# Tuning a minibinder against YxiS

The binder covers a mostly helical surface of YxiS, a protein from Bacillaceae. Nonpolar side chains on this surface sit alongside serines, charged residues and stretches of loop. The starting design is an 85-residue minibinder that meets it with two helices.

Target sequence: MDHRSKEKEIIEKYQQDEKMMILAFAQWCINHDIDPVEVYSIAYPQQEENTLLKEAVASTVSKEESEEIPLSSLFAVFEIYGNEELAFALSEKVKSLK

Starting binder sequence: PPPPPERRRRRREELREAFLAMKKLLVRKAKKIKRDYGYRDDEAFEKLIEEFESFVDRMKEEMGPDETEFIEEKFRRFVRFVRRQ

This is the structural model for those sequences.
């Protein structure tokens, strides 16, 4: 097993971890009539396309079918994964709607 | 020095809520996968289990040993549910 195979395995695990965070983020946005793509582009303005976000949005359910996700719980998830950019972008979006 | 006990308890409560919400979202995702696939094999469901297991492992690390049995029981029930779809 060479380093490149191990590196690929580590990258894939990291992407799996991020998928759950992105799904929770996307679903929260859908539940509150916010475009998750808009908020994500604020957090990561240099990324032209994000496959994980597109997959997450496709995996969301309607807000009528979804459970409520407390905002504090979503921020706790961001903190676990160290995603300060997405946390800040969402925080600013929520603040702007008040 | 370790974080204050109140802050760790509040953090665990927030993570517990996030875990339960995520589990319920993935139950809905499993139902959507079944609804959308006409010939779909078990690979999509096993991938979903793997993705949730990674999250479960992370939650056990963050929430500590007092929550481990609760999380594992919920995960086992999730796995049984998905595999019966």
């Amino acid at each position: 097993m060479d380093h490149r195979s191990k590196e690929k395995e580590i990258i894939e695990k990291y992407q799996q971890d991020e998928k759950m965070m992105i799904l929770a983020f996307a679903q929260w946005c859908i539940n509150h009539d916010i475009d998750p793509v808009e908020v994500y582009s604020i957090a990561y303005p240099q990324q032209e396309e994000n496959t994980l976000l597109k997959e997450a949005v496709a995996s969301t359910v309607s807000k009528e079918e979804s459970e409520e996700i407390p905002l504090s719980s979503l921020f706790a998830v961001f903190e676990i994964y160290g995603n300060e950019e997405l946390a800040f972008a969402l925080s600013e979006k929520v603040k702007s709607l008040k | 020095p370790p974080p204050p006990p109140e802050r760790r308890r509040r953090r665990r409560e927030e993570l517990r809520e996030a875990f339960l919400a995520m589990k319920k979202l993935l139950v809905r995702k499993a139902k959507k996968i079944k609804r959308d696939y006409g010939y779909r094999d078990d690979e999509a469901f096993e991938k979903l289990i793997e993705e949730f297991e990674s999250f479960v492992d992370r939650m056990k690390e963050e929430m500590g040993p007092d929550e481990t049995e609760f999380i594992e029981e919920k995960f086992r029930r999730f796995v049984r549910f998905v595999r019966r779809q």

All structures here are predicted, and every statement about binding is computed from their interfaces rather than measured. Each variant mutates the baseline, meaning the best binder so far, and is compared with it.

## 1. R58K

Arg58, on binder helix 2, rests against target Ile80 and Tyr81 and hydrogen-bonds to the Ile80 backbone. With lysine in its place, predicted affinity rises.

Lys58 keeps only the Ile80 packing, and binder Lys29 loses its hydrogen bond to target Ser59, so the contacts do not explain the gain. R58K is carried forward.

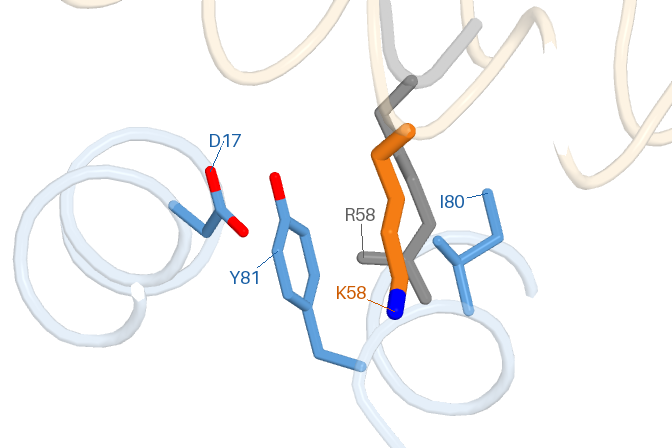
R58K beside target Asp17, Ile80 and Tyr81, with the old side chain in gray, the new one in orange and target residues in blue. Throughout, dashed lines are the polar contacts of just the one model drawn; the text goes by what most predictions agree on, which may be fewer bonds.

## 2. K32R

Lys32, on binder helix 1, lies against the target loop residues Thr60 and Val61. Computed binding goes up when it becomes arginine.

Arg32 only grazes Val61. Further along the helix, however, binder Glu14 gains contact with target Ser72 and a backbone hydrogen bond to Ser73, and binder Leu15 reaches target Ala76. Binder Ala18 and Met22 lose some packing. The benefit may come from how the whole helix settles. K32R joins the baseline.

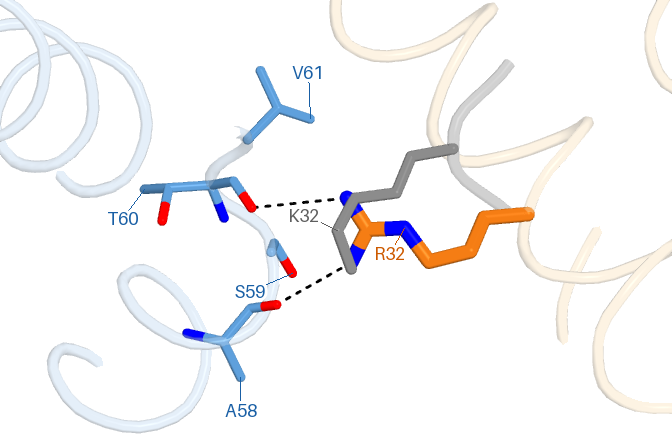
K32R next to target Ala58, Ser59, Thr60 and Val61.

## 3. L15Y

Binder Leu15, on helix 1, sits on a nonpolar patch formed by target Ala76, Val77 and Ile80. Tyrosine here makes the modelled interaction weaker.

Tyr15 keeps Ala76 and Ile80 but trades Val77 for packing and a hydrogen bond with target Glu79. Binder Arg11 and Glu14 lose contacts, while Ala18, Met22 and Arg28 gain some. The larger ring probably shifts the helix, at a net cost in this background.

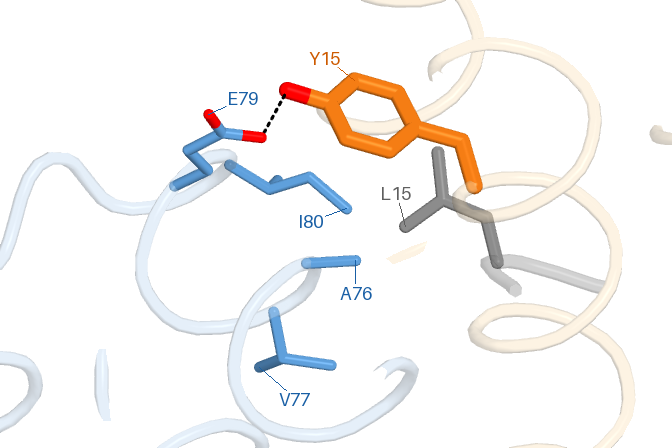
L15Y among target Ala76, Val77, Glu79 and Ile80.

## 4. E14T+A18Q+R28N+E51S

On binder helix 1, Glu14 contacts target Ser72 and Ser73, and Ala18 brushes target Ser73 and Val77. Binder Arg28 hydrogen-bonds to the backbone of target Glu65 and forms a salt bridge with Glu67, while Glu51 on helix 2 forms one with target Lys19. Predicted affinity falls sharply.

The binder can no longer be placed reliably. Removing two salt bridges and enlarging a small interface residue could both contribute, but their effects cannot be separated.

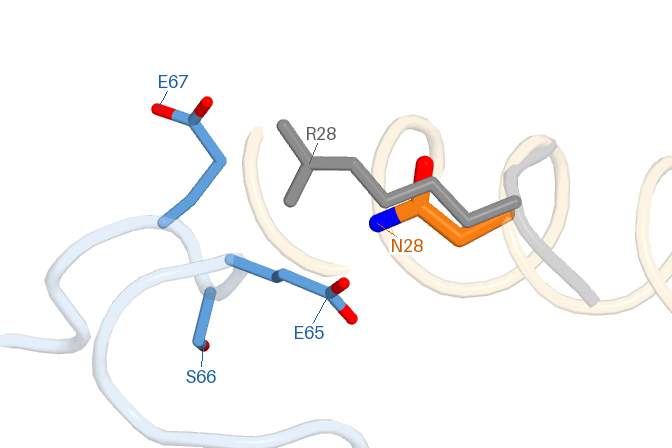
R28N, overlaid on the baseline pose, with target Glu65, Ser66 and Glu67.

## 5. L26I

Leu26 on binder helix 1 touches target Met20. Swapping it for its isomer sends computed binding down.

Ile26 still touches Met20, and binder Met22 now does too, so the contacts offer no clear cause. Isoleucine branches closer to the backbone and may fit this helical position less comfortably.

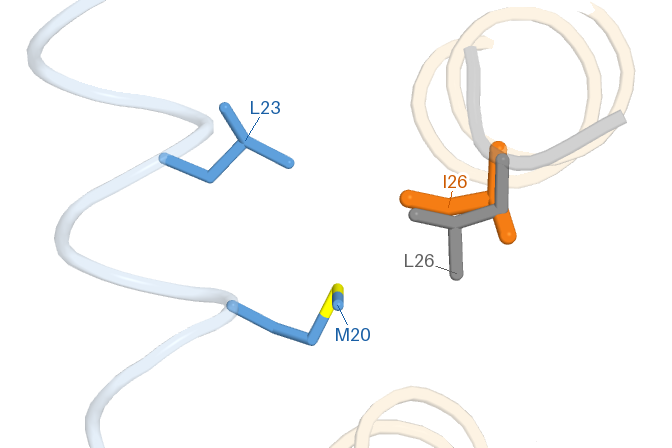
L26I near target Met20 and Leu23.

## 6. E14V+R32K+E51I+F55I

Binder Glu14 meets target Ser72 and Ser73, binder Arg32 skims target Val61, and binder Glu51 pairs with target Lys19. Phe55, on binder helix 2, nestles among target Met20, Val77 and Tyr81. The modelled interaction gets much weaker.

No dependable pose emerges. Losing the aromatic ring is a plausible cause, as is adding three beta-branched residues to helices, though no single mutation can be blamed.

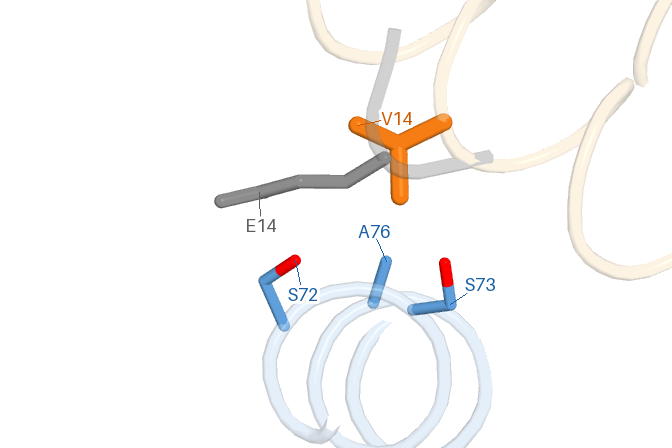
E14V with target Ser72, Ser73 and Ala76.

## 7. L15S

Serine replaces binder Leu15, which covers target Ala76, Val77 and Ile80. Computed binding goes down steeply.

Ser15 makes no lasting contact with the target, and binder Arg11 and Glu14 lose contacts too. Extra packing by binder Met22 and Leu25 does not compensate. Serine is probably too short and polar to cover this patch.

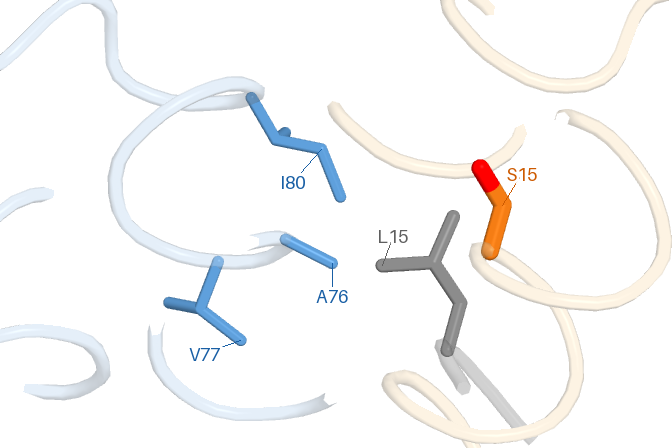
L15S facing target Ala76, Val77 and Ile80.

## 8. L26E

Binder Leu26, in contact with target Met20, becomes glutamate. The result is a large fall in predicted affinity.

The prediction gives no trustworthy arrangement of the two chains. A likely reason is the cost of taking a carboxylate out of water and setting it against a nonpolar side chain.

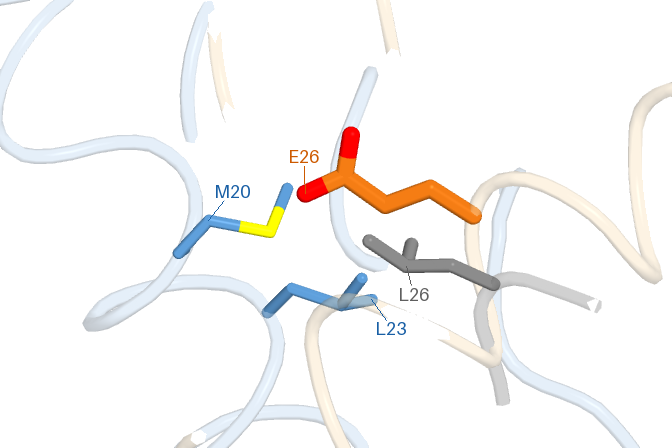
L26E, overlaid on the baseline pose, with target Met20 and Leu23.

## 9. R11K+F55K+M59V+E62L

Arg11 on binder helix 1 forms a salt bridge with target Glu79. On helix 2, Phe55 contacts target Met20, Val77 and Tyr81, while binder Met59 and Glu62 both lean on target Ile80. Together the mutations leave the modelled interaction far weaker.

The binder's position becomes uncertain. A charged lysine at the nonpolar site of Phe55 is a reasonable suspect, but it is not tested alone.

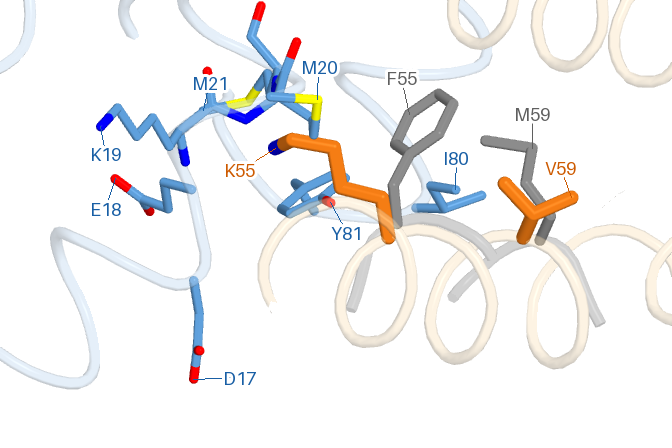
F55K+M59V, overlaid on the baseline pose, with target Asp17 through Met21, Ile80 and Tyr81.

## 10. E14V+D41A+E51M+F52H

Binder Glu14 contacts target Ser72 and Ser73, and binder Glu51 pairs with target Lys19. Asp41, in a binder loop, has no consistent target partner, and Phe52 on helix 2 just reaches target Met20. Predicted affinity falls.

Met51 lies against Lys19 and Met20 without the salt bridge. Val14 only grazes target Ser72 and Ala76, and neither Ala41 nor His52 holds a contact. Binder Ala18 and Met22 gain packing, but Leu15 loses target Ala76 and Val77. Poorer coverage of that patch may contribute, though the responsible mutation is unclear.

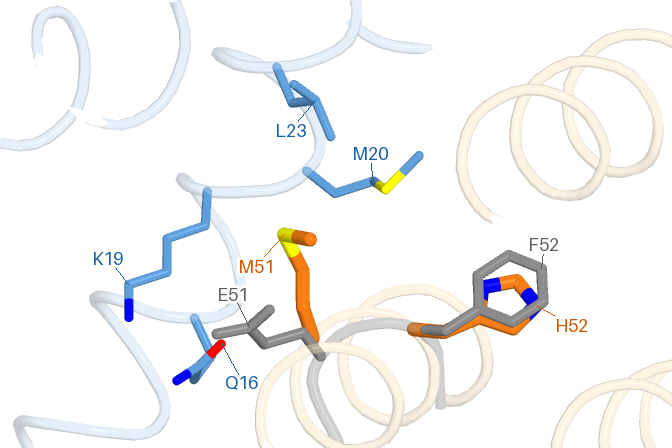
E51M+F52H near target Gln16, Lys19, Met20 and Leu23.

## 11. E14V

This variant changes only binder Glu14, which touches target Ser72 and Ser73 and has a backbone hydrogen bond to the latter. Computed binding goes down by a wide margin.

Val14 keeps all those contacts, so they do not explain the drop. Binder Arg11 and Leu15 lose packing with target Glu79 and Val77, respectively, and binder Met22 switches from target Leu23 to Met20. Valine favors helices less than glutamate does and may unsettle this segment.

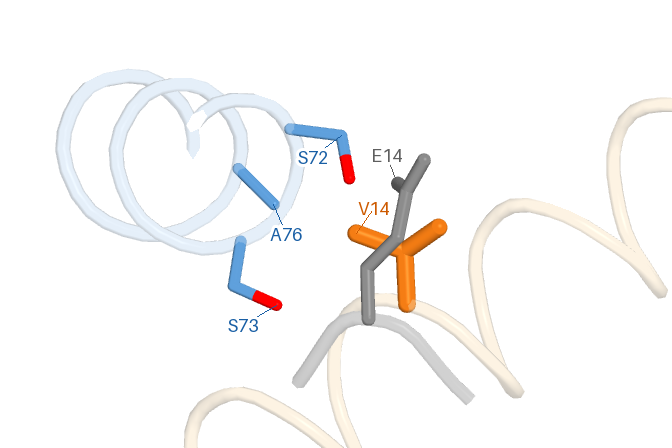
E14V beside target Ser72, Ser73 and Ala76.

## 12. A21R

Ala21, on binder helix 1, lightly touches target Glu67, Glu68 and Ile69. With arginine there, the modelled interaction gets much weaker.

No reliable pose is found. Although the nearby glutamates could complement a positive charge, there is probably too little room for such a long side chain.

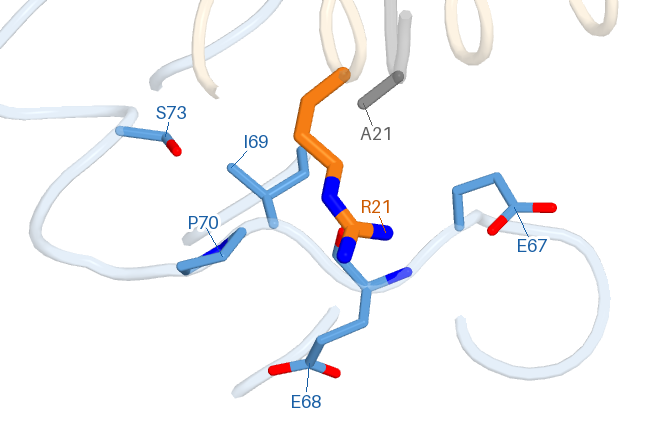
A21R, overlaid on the baseline pose, with target Glu67 through Pro70 and Ser73.

## 13. K58P

In the current baseline, binder Lys58 rests on target Tyr81. Predicted affinity falls steeply when proline replaces it.

Pro58 still touches Tyr81 and new contacts appear elsewhere, but binder Met59 loses target Ile80. Proline lacks the backbone amide hydrogen that a helix uses for bonding, so it likely distorts helix 2.

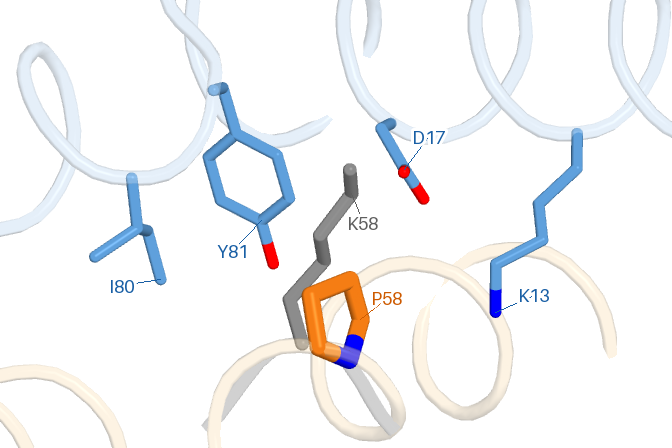
K58P with target Lys13, Asp17, Ile80 and Tyr81.

## 14. F52S

Binder Phe52, on helix 2, makes only glancing contact with target Met20. Changing it to serine takes computed binding far down.

Ser52 makes the same faint contact, so the interface shows no cause. The ring may instead support the packing between the binder's own helices.

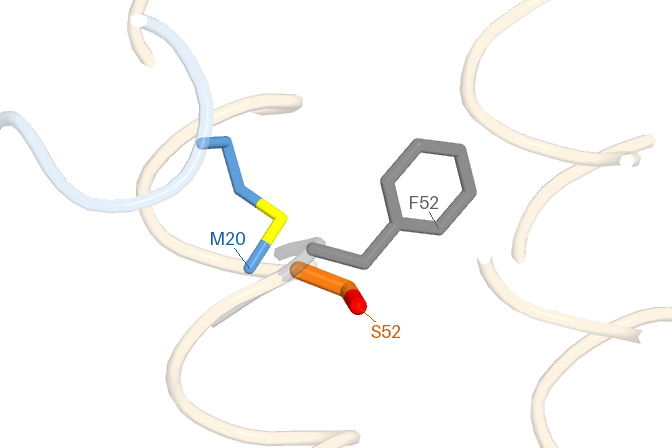
F52S near target Met20.

## 15. E51A

Binder Glu51 lies along target Lys19 and forms a salt bridge with it. The modelled interaction gets weaker with alanine.

Ala51 still touches Lys19 but cannot pair with its charge. The likely cost is giving up the salt bridge with nothing in exchange.

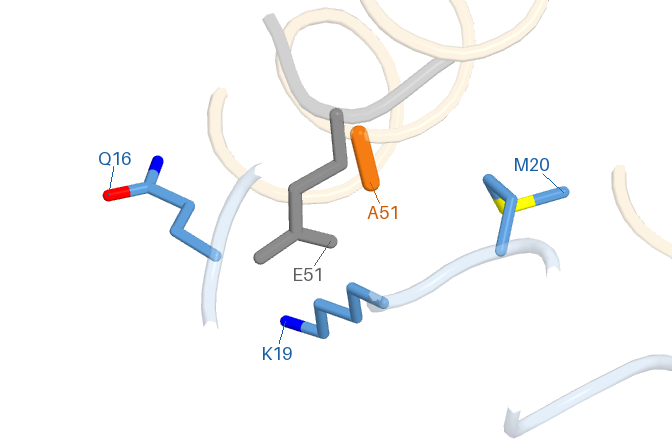
E51A beside target Gln16, Lys19 and Met20.

## 16. L15Y+K29V+R32K+E51M

Binder Leu15 covers target Ala76, Val77 and Ile80, and Lys29 on the same helix hydrogen-bonds to target Ser59. Binder Arg32 brushes target Val61, and binder Glu51 pairs with target Lys19. Predicted affinity rises.

Tyr15 contacts target Ala76, Glu79 and Ile80, with a hydrogen bond to Glu79. Val29 lightly touches target Leu23, Ser59 and Val61. Lys32 rests on Val61 and hydrogen-bonds to the backbone of target Ala58 and Thr60, while Met51 spans target Lys19, Met20 and Leu23. Binder Ala18 and Met22 gain packing as Arg11 and Glu14 lose contacts.

Broader nonpolar coverage and the new hydrogen bonds may outweigh the lost salt bridge. Since L15Y alone lowers computed binding, the other mutations appear to offset or alter its effect, but none can be credited individually. All four enter the baseline.

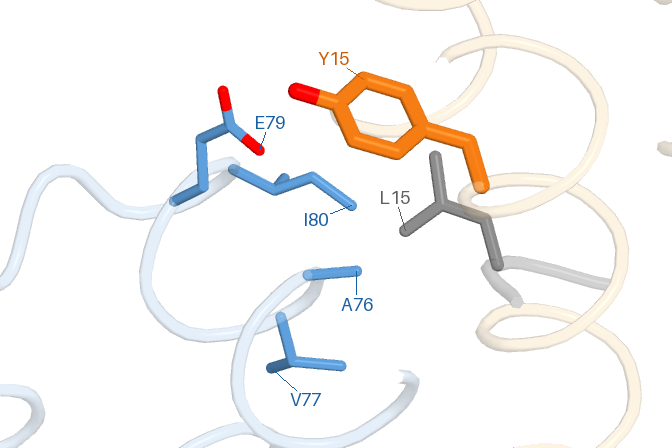
L15Y with target Ala76, Val77, Glu79 and Ile80.

## 17. E14L+L25K+F55R+M59G

On binder helix 1, Glu14 now only skims target Ala76, and Leu25 sits against target Leu23, Ala24 and Gln27. Binder Phe55 contacts target Met20, Val77 and Tyr81, and binder Met59 touches target Ile80. Computed binding goes down sharply.

The complex has no well-defined pose. Two positive charges at nonpolar contacts and a flexible glycine within a helix could each contribute. The baseline is unchanged.

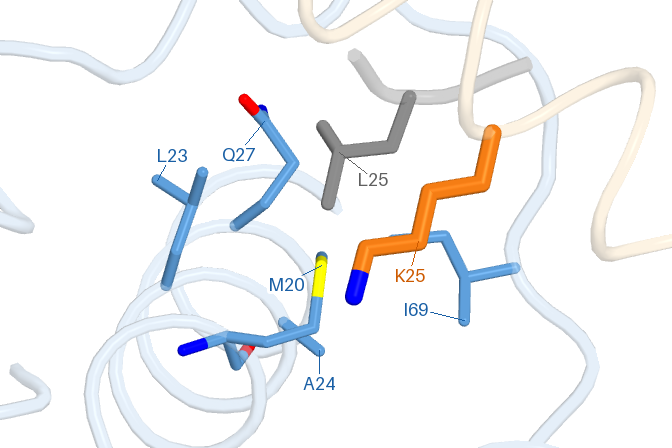
L25K, overlaid on the baseline pose, with target Met20, Leu23, Ala24, Gln27 and Ile69.

## The final design

Variant 16 is the best overall, with a confidently modelled interface and a predicted affinity far above that of the starting design. It differs from the start by L15Y+K29V+E51M+R58K, as position 32 has returned to lysine.

Final binder sequence: PPPPPERRRRRREEYREAFLAMKKLLVRVAKKIKRDYGYRDDEAFEKLIEMFESFVDKMKEEMGPDETEFIEEKFRRFVRFVRRQ

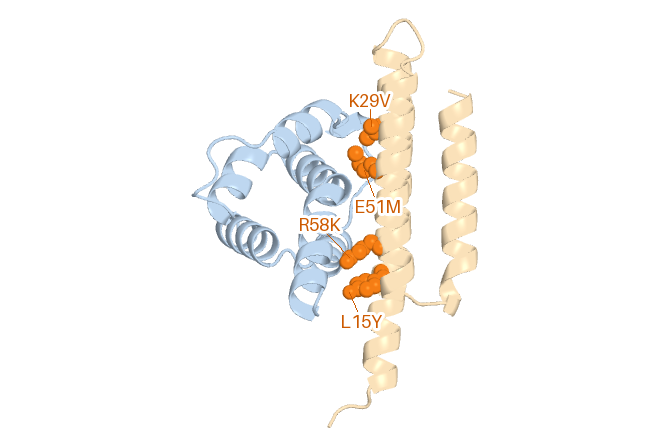
The final complex, with the target in pale blue, the binder in pale orange and side chains that differ from the start as orange spheres.

## What YxiS wants from a binder

The predictions favor nonpolar coverage of target Met20, Leu23, Ala24, Ala76, Val77, Ile80 and Tyr81. Binder Met22, Leu25, Leu26, Phe55 and Met59 supply much of it. Of these, only Leu26 is mutated alone, and it outperforms both isoleucine and glutamate. Binder position 15 calls for a large, mostly hydrophobic side chain: leucine, or tyrosine in the final combination. Position 51 favors a long residue that either pairs with target Lys19, as glutamate does, or extends the packing, as methionine does in the final design.

Around this center, the best model matches binder Arg11, Arg28 and Arg35 with target Glu79, Glu67 and Glu65, respectively. Binder Lys32 bonds to the target backbone, and binder Ser54 to target Asp17. Lysine is favored over arginine at binder position 58.

The predictions also favor keeping binder Ala21 small and Phe52 bulky, even though both make little contact with the target. They disfavor a charge in the nonpolar center, a short polar residue at position 15, valine at 14, alanine at 51 and proline at 58.